# Reading an Interface One Mutation at a Time: A Three-Helix Minibinder on a DNA-Binding Protein

A tryptophan sits at the center of this site, touched by side chains from two of the binder's helices. A second tryptophan and two phenylalanines continue the greasy strip along the same stretch of the target, a DNA-binding protein from Photobacterium. The binder is a 78-residue minibinder built from three helices.

Target sequence: MSEQLIIPPSYMSAKGVADLFGMTEGAVKKMCQRGELPTKPRRNGQRTWFINMHALHAHAVEQVENADEEWLGWKDRFEGFK

Starting design: SFVEAMRELMEAVFKGGGSSAKALKRLARLFRFEIRILKSILKSGEVSDKSRRKIERRIRDMQEVLDFIEKRIKKLEQ

The predicted pose of the binder on its target:
Amino acid sequence: MSEQLIIPPSYMSAKGVADLFGMTEGAVKKMCQRGELPTKPRRNGQRTWFINMHALHAHAVEQVENADEEWLGWKDRFEGFK
Amino acid sequence: SFVEAMRELMEAVFKGGGSSAKALKRLARLFRFEIRILKSILKSGEVSDKSRRKIERRIRDMQEVLDFIEKRIKKLEQ
């Protein structure tokens, strides 16, 4: 019983994500503004970002399982770059 | 999307010969975020043993690249 499973809620605010990952809220907000994170569409006048955590997890797993050749190509370029 | 942002920043870094601290910092932020998402997935227990091993390998590989990126940024800002 030394480790427990942690399942995130379906949506987290930008502040919640920042706190969870040890980042500044501003950094997370900029990622949202740039379209880098899967976010809930904001209503007119809404200032709060909500990140779709299920989509975030699903996209990350898909990348690991289905884009391994692309990653290896980038890793190879970095090794040559060093 | 996240993947598109990563591709764009990777290309910008290589096009610039690794001389842009701004591009490197943006790329480092995406790497840190992805590593943290992958670790969160491991804690969730929602992946097969095969997927877990792939994720663990990806975390190691990304951490190595991130360490290089961080050292490069520090050197450029000396």

The structures and the rankings described here all came from computer prediction, and none has been tested at the bench.

The central tryptophan is the target's Trp71, and Trp74, Phe78 and Phe81 complete the strip. In the starting model, the binder's Phe31, Arg58, Asp61, Met62 and Val65 met Trp71, while Met6, Met10 and Phe14 covered the rest. Charged target residues lined this strip: Asp68, Glu70, Lys75 and Arg77. Elsewhere, the binder's Phe33 filled a second greasy patch made by the target's Val17, Phe21, Met31 and Leu56. Each round below changed the baseline, meaning the best design so far, and a change was kept only if it was predicted to improve on it.

**1.** The first round made the mutation Arg36Lys, in the binder's helix 2. Predicted affinity was essentially unchanged, and the baseline stayed as it was. Arg36 had packed against the target's Phe21 and hydrogen-bonded to that residue's backbone, and Lys36 did both. Lysine keeps the positive charge and the long chain, which probably explains the tie.

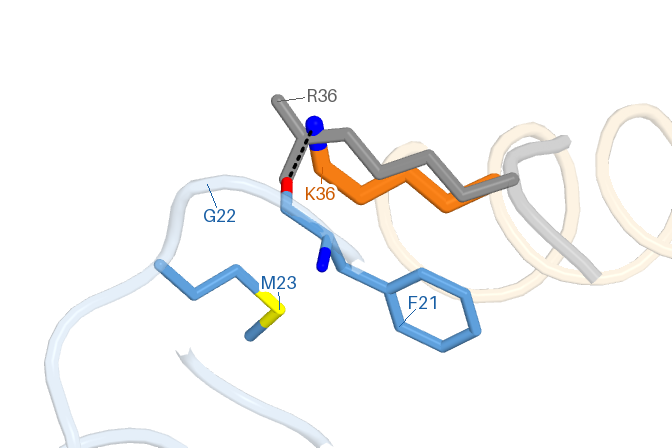
Close-up of Arg36Lys beside target residues Phe21, Gly22 and Met23, with the old side chain in gray, the new one in orange and the target's residues in blue. Throughout, dashed lines are the polar contacts of just the one model drawn; the description keeps to bonds found in a majority of the models.

**2.** The next round made Ile55Val, in helix 3. The mutant was expected to be a weaker binder, so Ile55 stayed. Ile55 had packed against the target's Val64, whereas the shorter Val55 scarcely reached it. The likely reason is that lost reach, although Phe33 also lost its contact with the target's Val17.

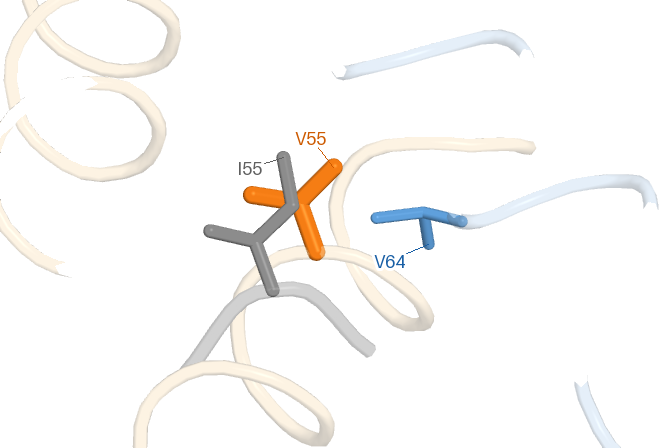
Close-up of Ile55Val beside target residue Val64.

**3.** This round paired Ser51Arg with Ile55Met, both in helix 3. Together they were predicted to weaken binding, and neither was kept. Ser51 had hydrogen-bonded to the target's Glu65. Arg51 formed a salt bridge with Glu65 and packed on Val61, and Met55 still covered Val64. Away from the mutations, the binder's Ser40 lost its hydrogen bond to the target's His57. The new local contacts look favorable, so they do not explain the result, and the pair cannot be separated.

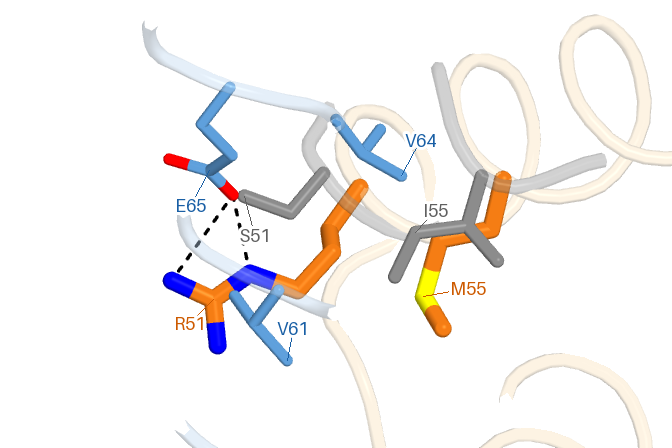
Close-up of Ser51Arg and Ile55Met beside target residues Val61, Val64 and Glu65.

**4.** Here the mutation was Asp61Phe, in helix 3. Predicted affinity fell, and Asp61 was retained. The aspartate had touched the target's Trp71 and formed a salt bridge with Lys75. Phe61 still lay against Lys75 but lost the contact with Trp71. An uncharged ring cannot replace a negative charge beside a lysine, which may account for much of the loss.

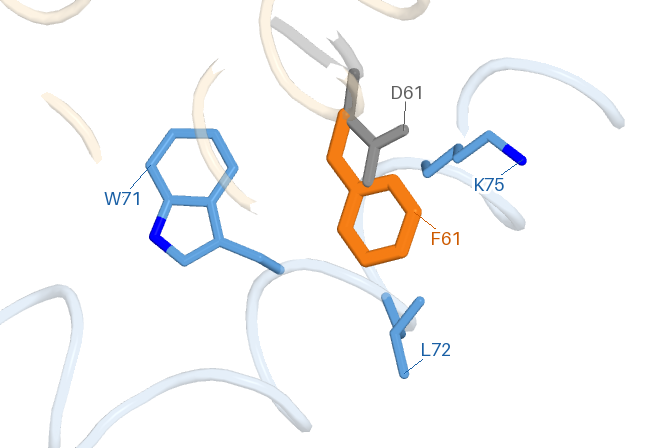
Close-up of Asp61Phe beside target residues Trp71, Leu72 and Lys75.

**5.** Two mutations were made together, Phe14Gln in helix 1 and Arg58Phe in helix 3. The double mutant was predicted to bind far more weakly, and the baseline did not change. Phe14 had packed on the target's Arg77, Phe78 and Phe81, but Gln14 kept only Arg77. Phe58 gained contacts with Gln63 and Ala67 and held on to Val64 and Trp71, yet it gave up Arg58's salt bridge with Asp68. A polar side chain in a greasy spot and a lost charge pair could each have contributed, and the round cannot apportion the blame.

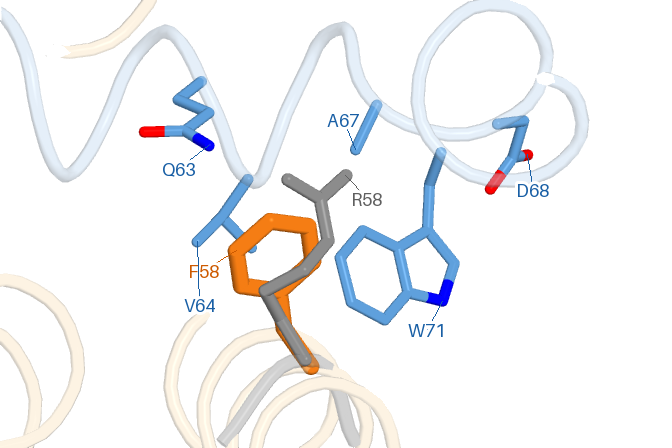
Close-up of Arg58Phe beside target residues Gln63, Val64, Ala67, Asp68 and Trp71.

**6.** Phe14 was changed again, this time as Phe14Leu alone. The mutation was predicted to weaken binding, and Phe14 stayed in place. Leu14 still packed on the target's Arg77, Phe78 and Phe81, and it also touched Trp74. Meanwhile the binder's Met6 lost its own contact with Trp74. Leucine is greasy but lacks an aromatic ring, a plausible reason for the drop among so many aromatic neighbors.

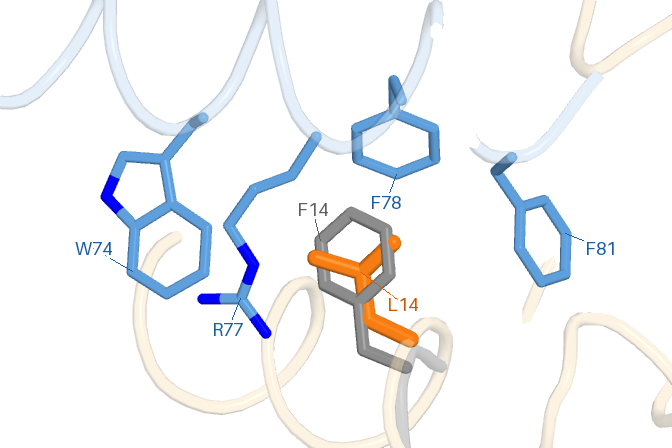
Close-up of Phe14Leu beside target residues Trp74, Arg77, Phe78 and Phe81.

**7.** Met62Trp, in helix 3, came next. It was expected to be a much weaker binder, and Met62 remained. Both side chains packed on the target's Trp71, so the direct contact survived. The losses lay elsewhere: Ser1's backbone hydrogen bond with Gly35, Met6's contact with Trp74 and Ser40's hydrogen bond to His57. Perhaps the bulkier tryptophan did not fit without disturbing the rest of the interface.

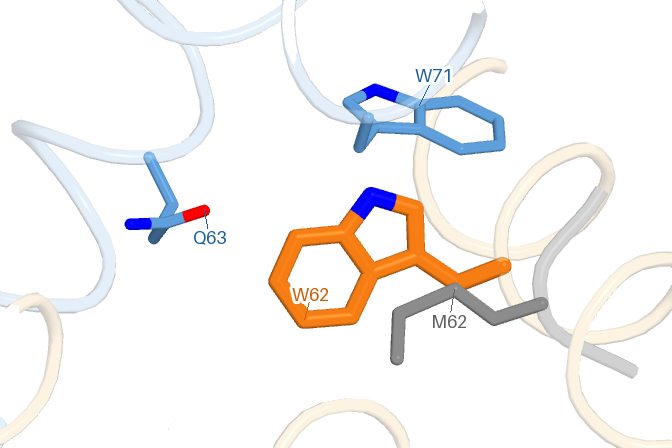
Close-up of Met62Trp beside target residues Gln63 and Trp71.

**8.** The mutation in this round was Met10His, in the middle of helix 1. Predicted affinity fell sharply, and Met10 was kept. Met10 had packed on the target's Trp74 and Phe78. His10 lost both and made only a glancing contact with Arg77. Near the start of the helix, Phe2 also lost its contact with Met31 and its backbone hydrogen bond with Glu36. Histidine is more polar than methionine, and so probably a poor match for this greasy strip.

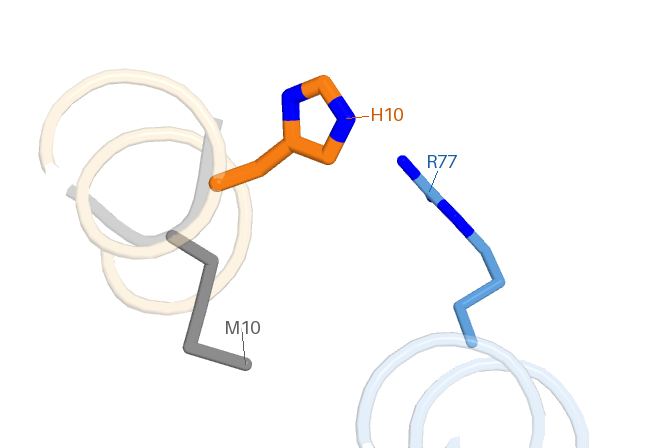
Close-up of Met10His beside target residue Arg77, with the old binder laid onto the new pose.

**9.** Two arginines were replaced, through Arg7His in helix 1 and Arg58His in helix 3. The pair was predicted to bind more weakly, and both arginines stayed. Arg7 had paired with the target's Glu70 and packed on Trp74, but His7 hardly met either. His58 kept Val64 and Trp71 and gained a hydrogen bond to Gln63, while the salt bridge with Asp68 disappeared. Histidine carries a positive charge less reliably than arginine, which may be why it served poorly beside these acids.

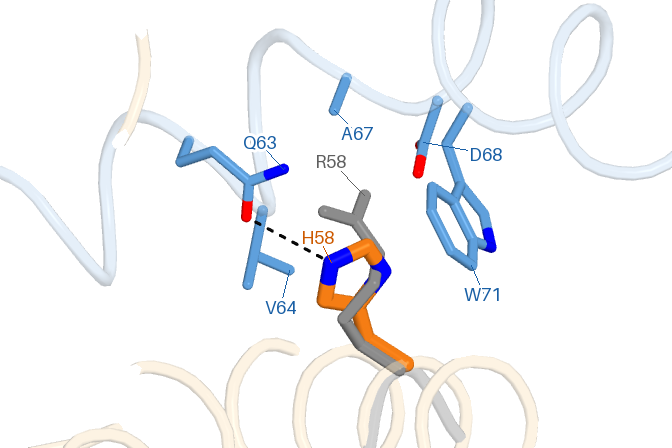
Close-up of Arg58His beside target residues Gln63, Val64, Ala67, Asp68 and Trp71.

**10.** Glu34Tyr in helix 2 was combined with Ile55Leu in helix 3. The combination was predicted to weaken binding, leaving the baseline alone. Glu34 had made only slight contact with the target's Ala60 and Gln63. Tyr34 packed on both and hydrogen-bonded to Gln63 and to the backbone of Ala60, while Leu55 still covered Val64. Ser40's hydrogen bond to His57 was lost, but the contacts as a whole do not explain the result.

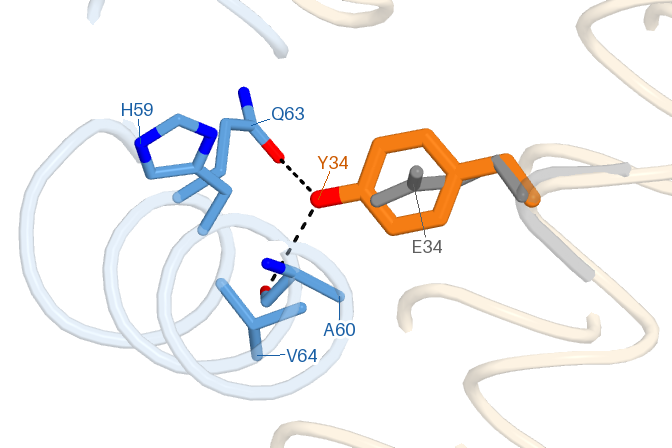
Close-up of Glu34Tyr beside target residues His59, Ala60, Gln63 and Val64.

**11.** Phe14Leu returned, now joined by Arg26Lys in helix 2. Predicted affinity held level with the baseline, which was not replaced. Leu14 again packed on the target's Arg77, Phe78 and Phe81. Arg26 had sat close to Arg34, a residue of like charge, whereas Lys26 made no steady contact. Relief of that repulsion might have offset the leucine's cost, but Arg26Lys was never tried alone.

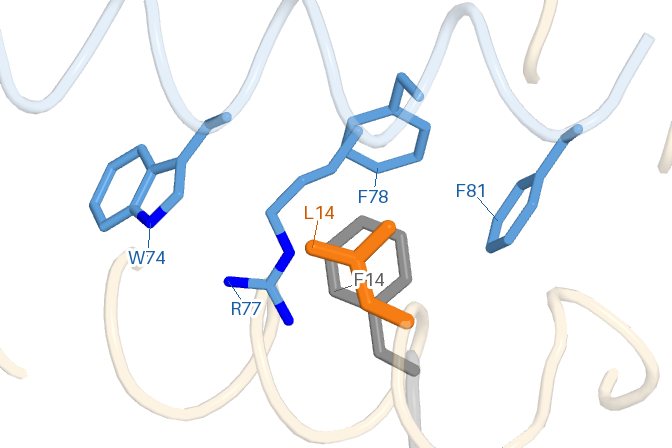
Close-up of Phe14Leu beside target residues Trp74, Arg77, Phe78 and Phe81.

**12.** In helix 3, the mutation was Val65Met. The mutant was predicted to bind about as tightly as the baseline, so Val65 stayed. Val65 had packed on the target's Trp71 and Phe78, and Met65 kept both while adding Lys75. Both side chains are nonpolar, which fits the small effect, and the extra contact brought no predicted gain.

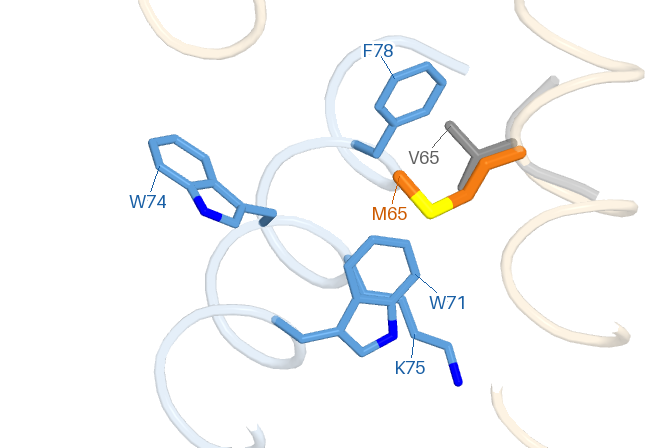
Close-up of Val65Met beside target residues Trp71, Trp74, Lys75 and Phe78.

**13.** Phe14Leu appeared once more, alongside Phe31Tyr in helix 2. Together they were expected to make a weaker binder, and neither was adopted. Leu14 kept the target's Arg77 and Phe78 but lost Phe81. Tyr31 still packed on Trp71, as Phe31 had, while Val65 lost its hold on that tryptophan. The loss of aromatic character at position 14 may have contributed again, but the effect of Phe31Tyr cannot be isolated.

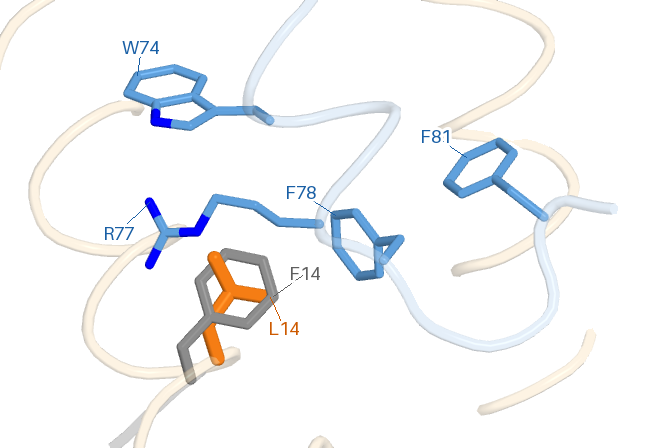
Close-up of Phe14Leu beside target residues Trp74, Arg77, Phe78 and Phe81.

**14.** Ile41Val, in helix 2, was a single mutation. It was predicted to strengthen binding, and Val41 entered the baseline. Like Ile41, it packed on the target's His57 and Val61. Nearby, the binder's Leu38 gained a contact with Ala60. The smaller side chain may have let the helix settle better, though the contacts give only modest support for that.

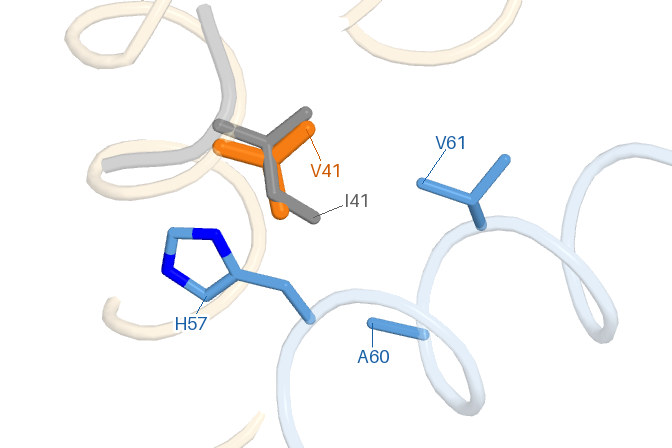
Close-up of Ile41Val beside target residues His57, Ala60 and Val61.

**15.** With Val41 in place, the next mutation was Val3Thr, in helix 1. Predicted affinity barely moved, and Val3 was kept. Val3 had packed on the target's Gln63, and Thr3 did the same while adding a hydrogen bond to it. The two side chains are similar in size, which is consistent with the tie, and the added bond gave no predicted advantage.

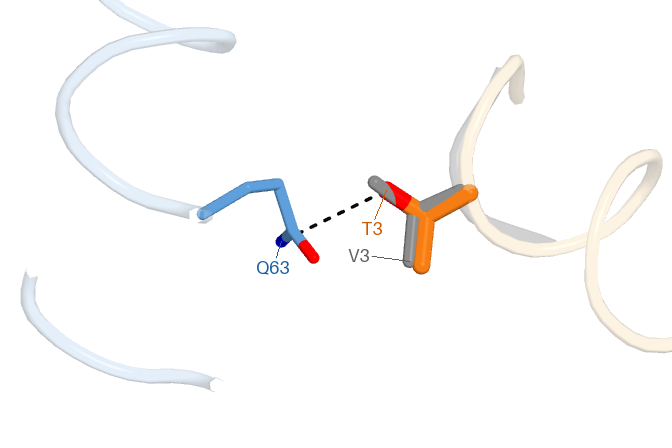
Close-up of Val3Thr beside target residue Gln63.

**16.** Ile37Val in helix 2 was paired with Ser51Thr in helix 3. The pair was predicted to bind more tightly, and both mutations joined Val41 in the baseline. Val37 kept the target's Phe21 and Leu56 but gave up the contact Ile37 had made with Ala60. Thr51 preserved Ser51's hydrogen bond to Glu65 and also packed against that residue. Threonine's extra methyl group may have helped, but the round does not show which mutation mattered more.

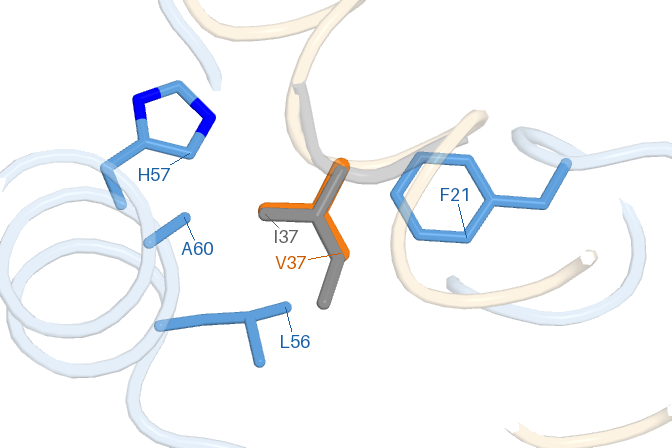
Close-up of Ile37Val beside target residues Phe21, Leu56, His57 and Ala60.

**17.** Glu34Ser in helix 2 and Asp61Pro in helix 3 were tested together on the new baseline. The double mutant was predicted to bind more weakly, and neither change was kept. Ser34 gained a hydrogen bond to the target's Gln63. Pro61 still touched Trp71 but lost the salt bridge with Lys75, and Met6 lost Trp74. The missing negative charge is a likely contributor, as it was for Asp61Phe, though Glu34Ser may have played a part.

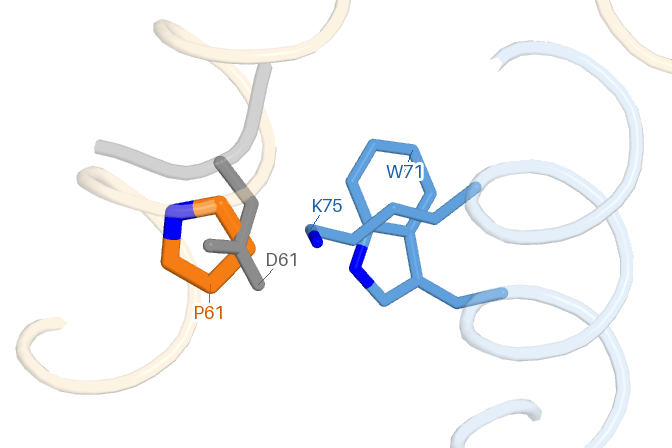
Close-up of Asp61Pro beside target residues Trp71 and Lys75.

The best design was therefore the baseline from round 16, which carried Ile37Val, Ile41Val and Ser51Thr. It was predicted to be a far stronger binder than the starting design.

Final design: SFVEAMRELMEAVFKGGGSSAKALKRLARLFRFEIRVLKSVLKSGEVSDKTRRKIERRIRDMQEVLDFIEKRIKKLEQ

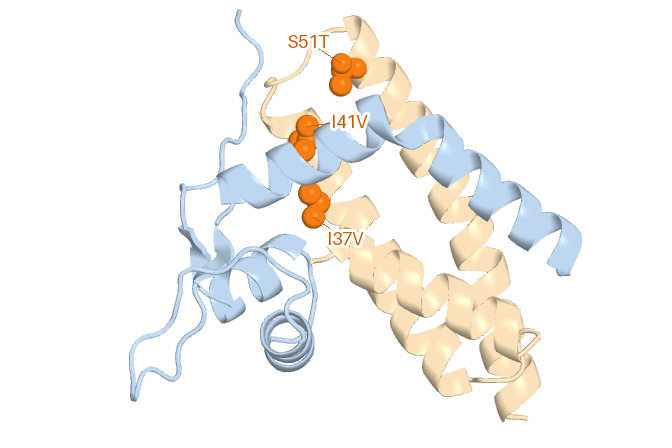
The whole final complex, with the target in pale blue, the binder in pale orange and the side chains that differ from the start as orange spheres.

## What this target wants from a binder

Above all, the predictions favor a greasy surface against the target's Trp71, Trp74, Phe78 and Phe81. Position 10 calls for a flexible, nonpolar side chain such as methionine, and histidine there is best avoided. Position 14 favors phenylalanine: leucine alone was predicted to be weaker, though it drew level when paired with Arg26Lys. Position 62 favors methionine over tryptophan, so more bulk against Trp71 is not automatically better. Position 65 accepts either valine or methionine.

Around that strip, charge should be matched. The predictions favor aspartate at position 61, facing Lys75, and both replacements tried there ranked lower, one of them in a pair. Arginines at positions 7 and 58 suit Glu70 and Asp68, although their replacements were only ever tested in combination. At position 36, lysine serves as well as arginine.

On the other side of the interface, size matters by position. Valine is favored at 41 and, with less certainty, at 37, where it arrived together with Ser51Thr. At position 55, isoleucine is preferred against Val64: valine alone was predicted to be weaker, and methionine and leucine also ranked lower, but only in pairs. A small hydroxyl side chain at 51 suits Glu65, with threonine the tentative choice, while the arginine pair ranked lower despite its salt bridge. That last case carries a general caution: a new contact, even an attractive one, did not guarantee a better predicted binder.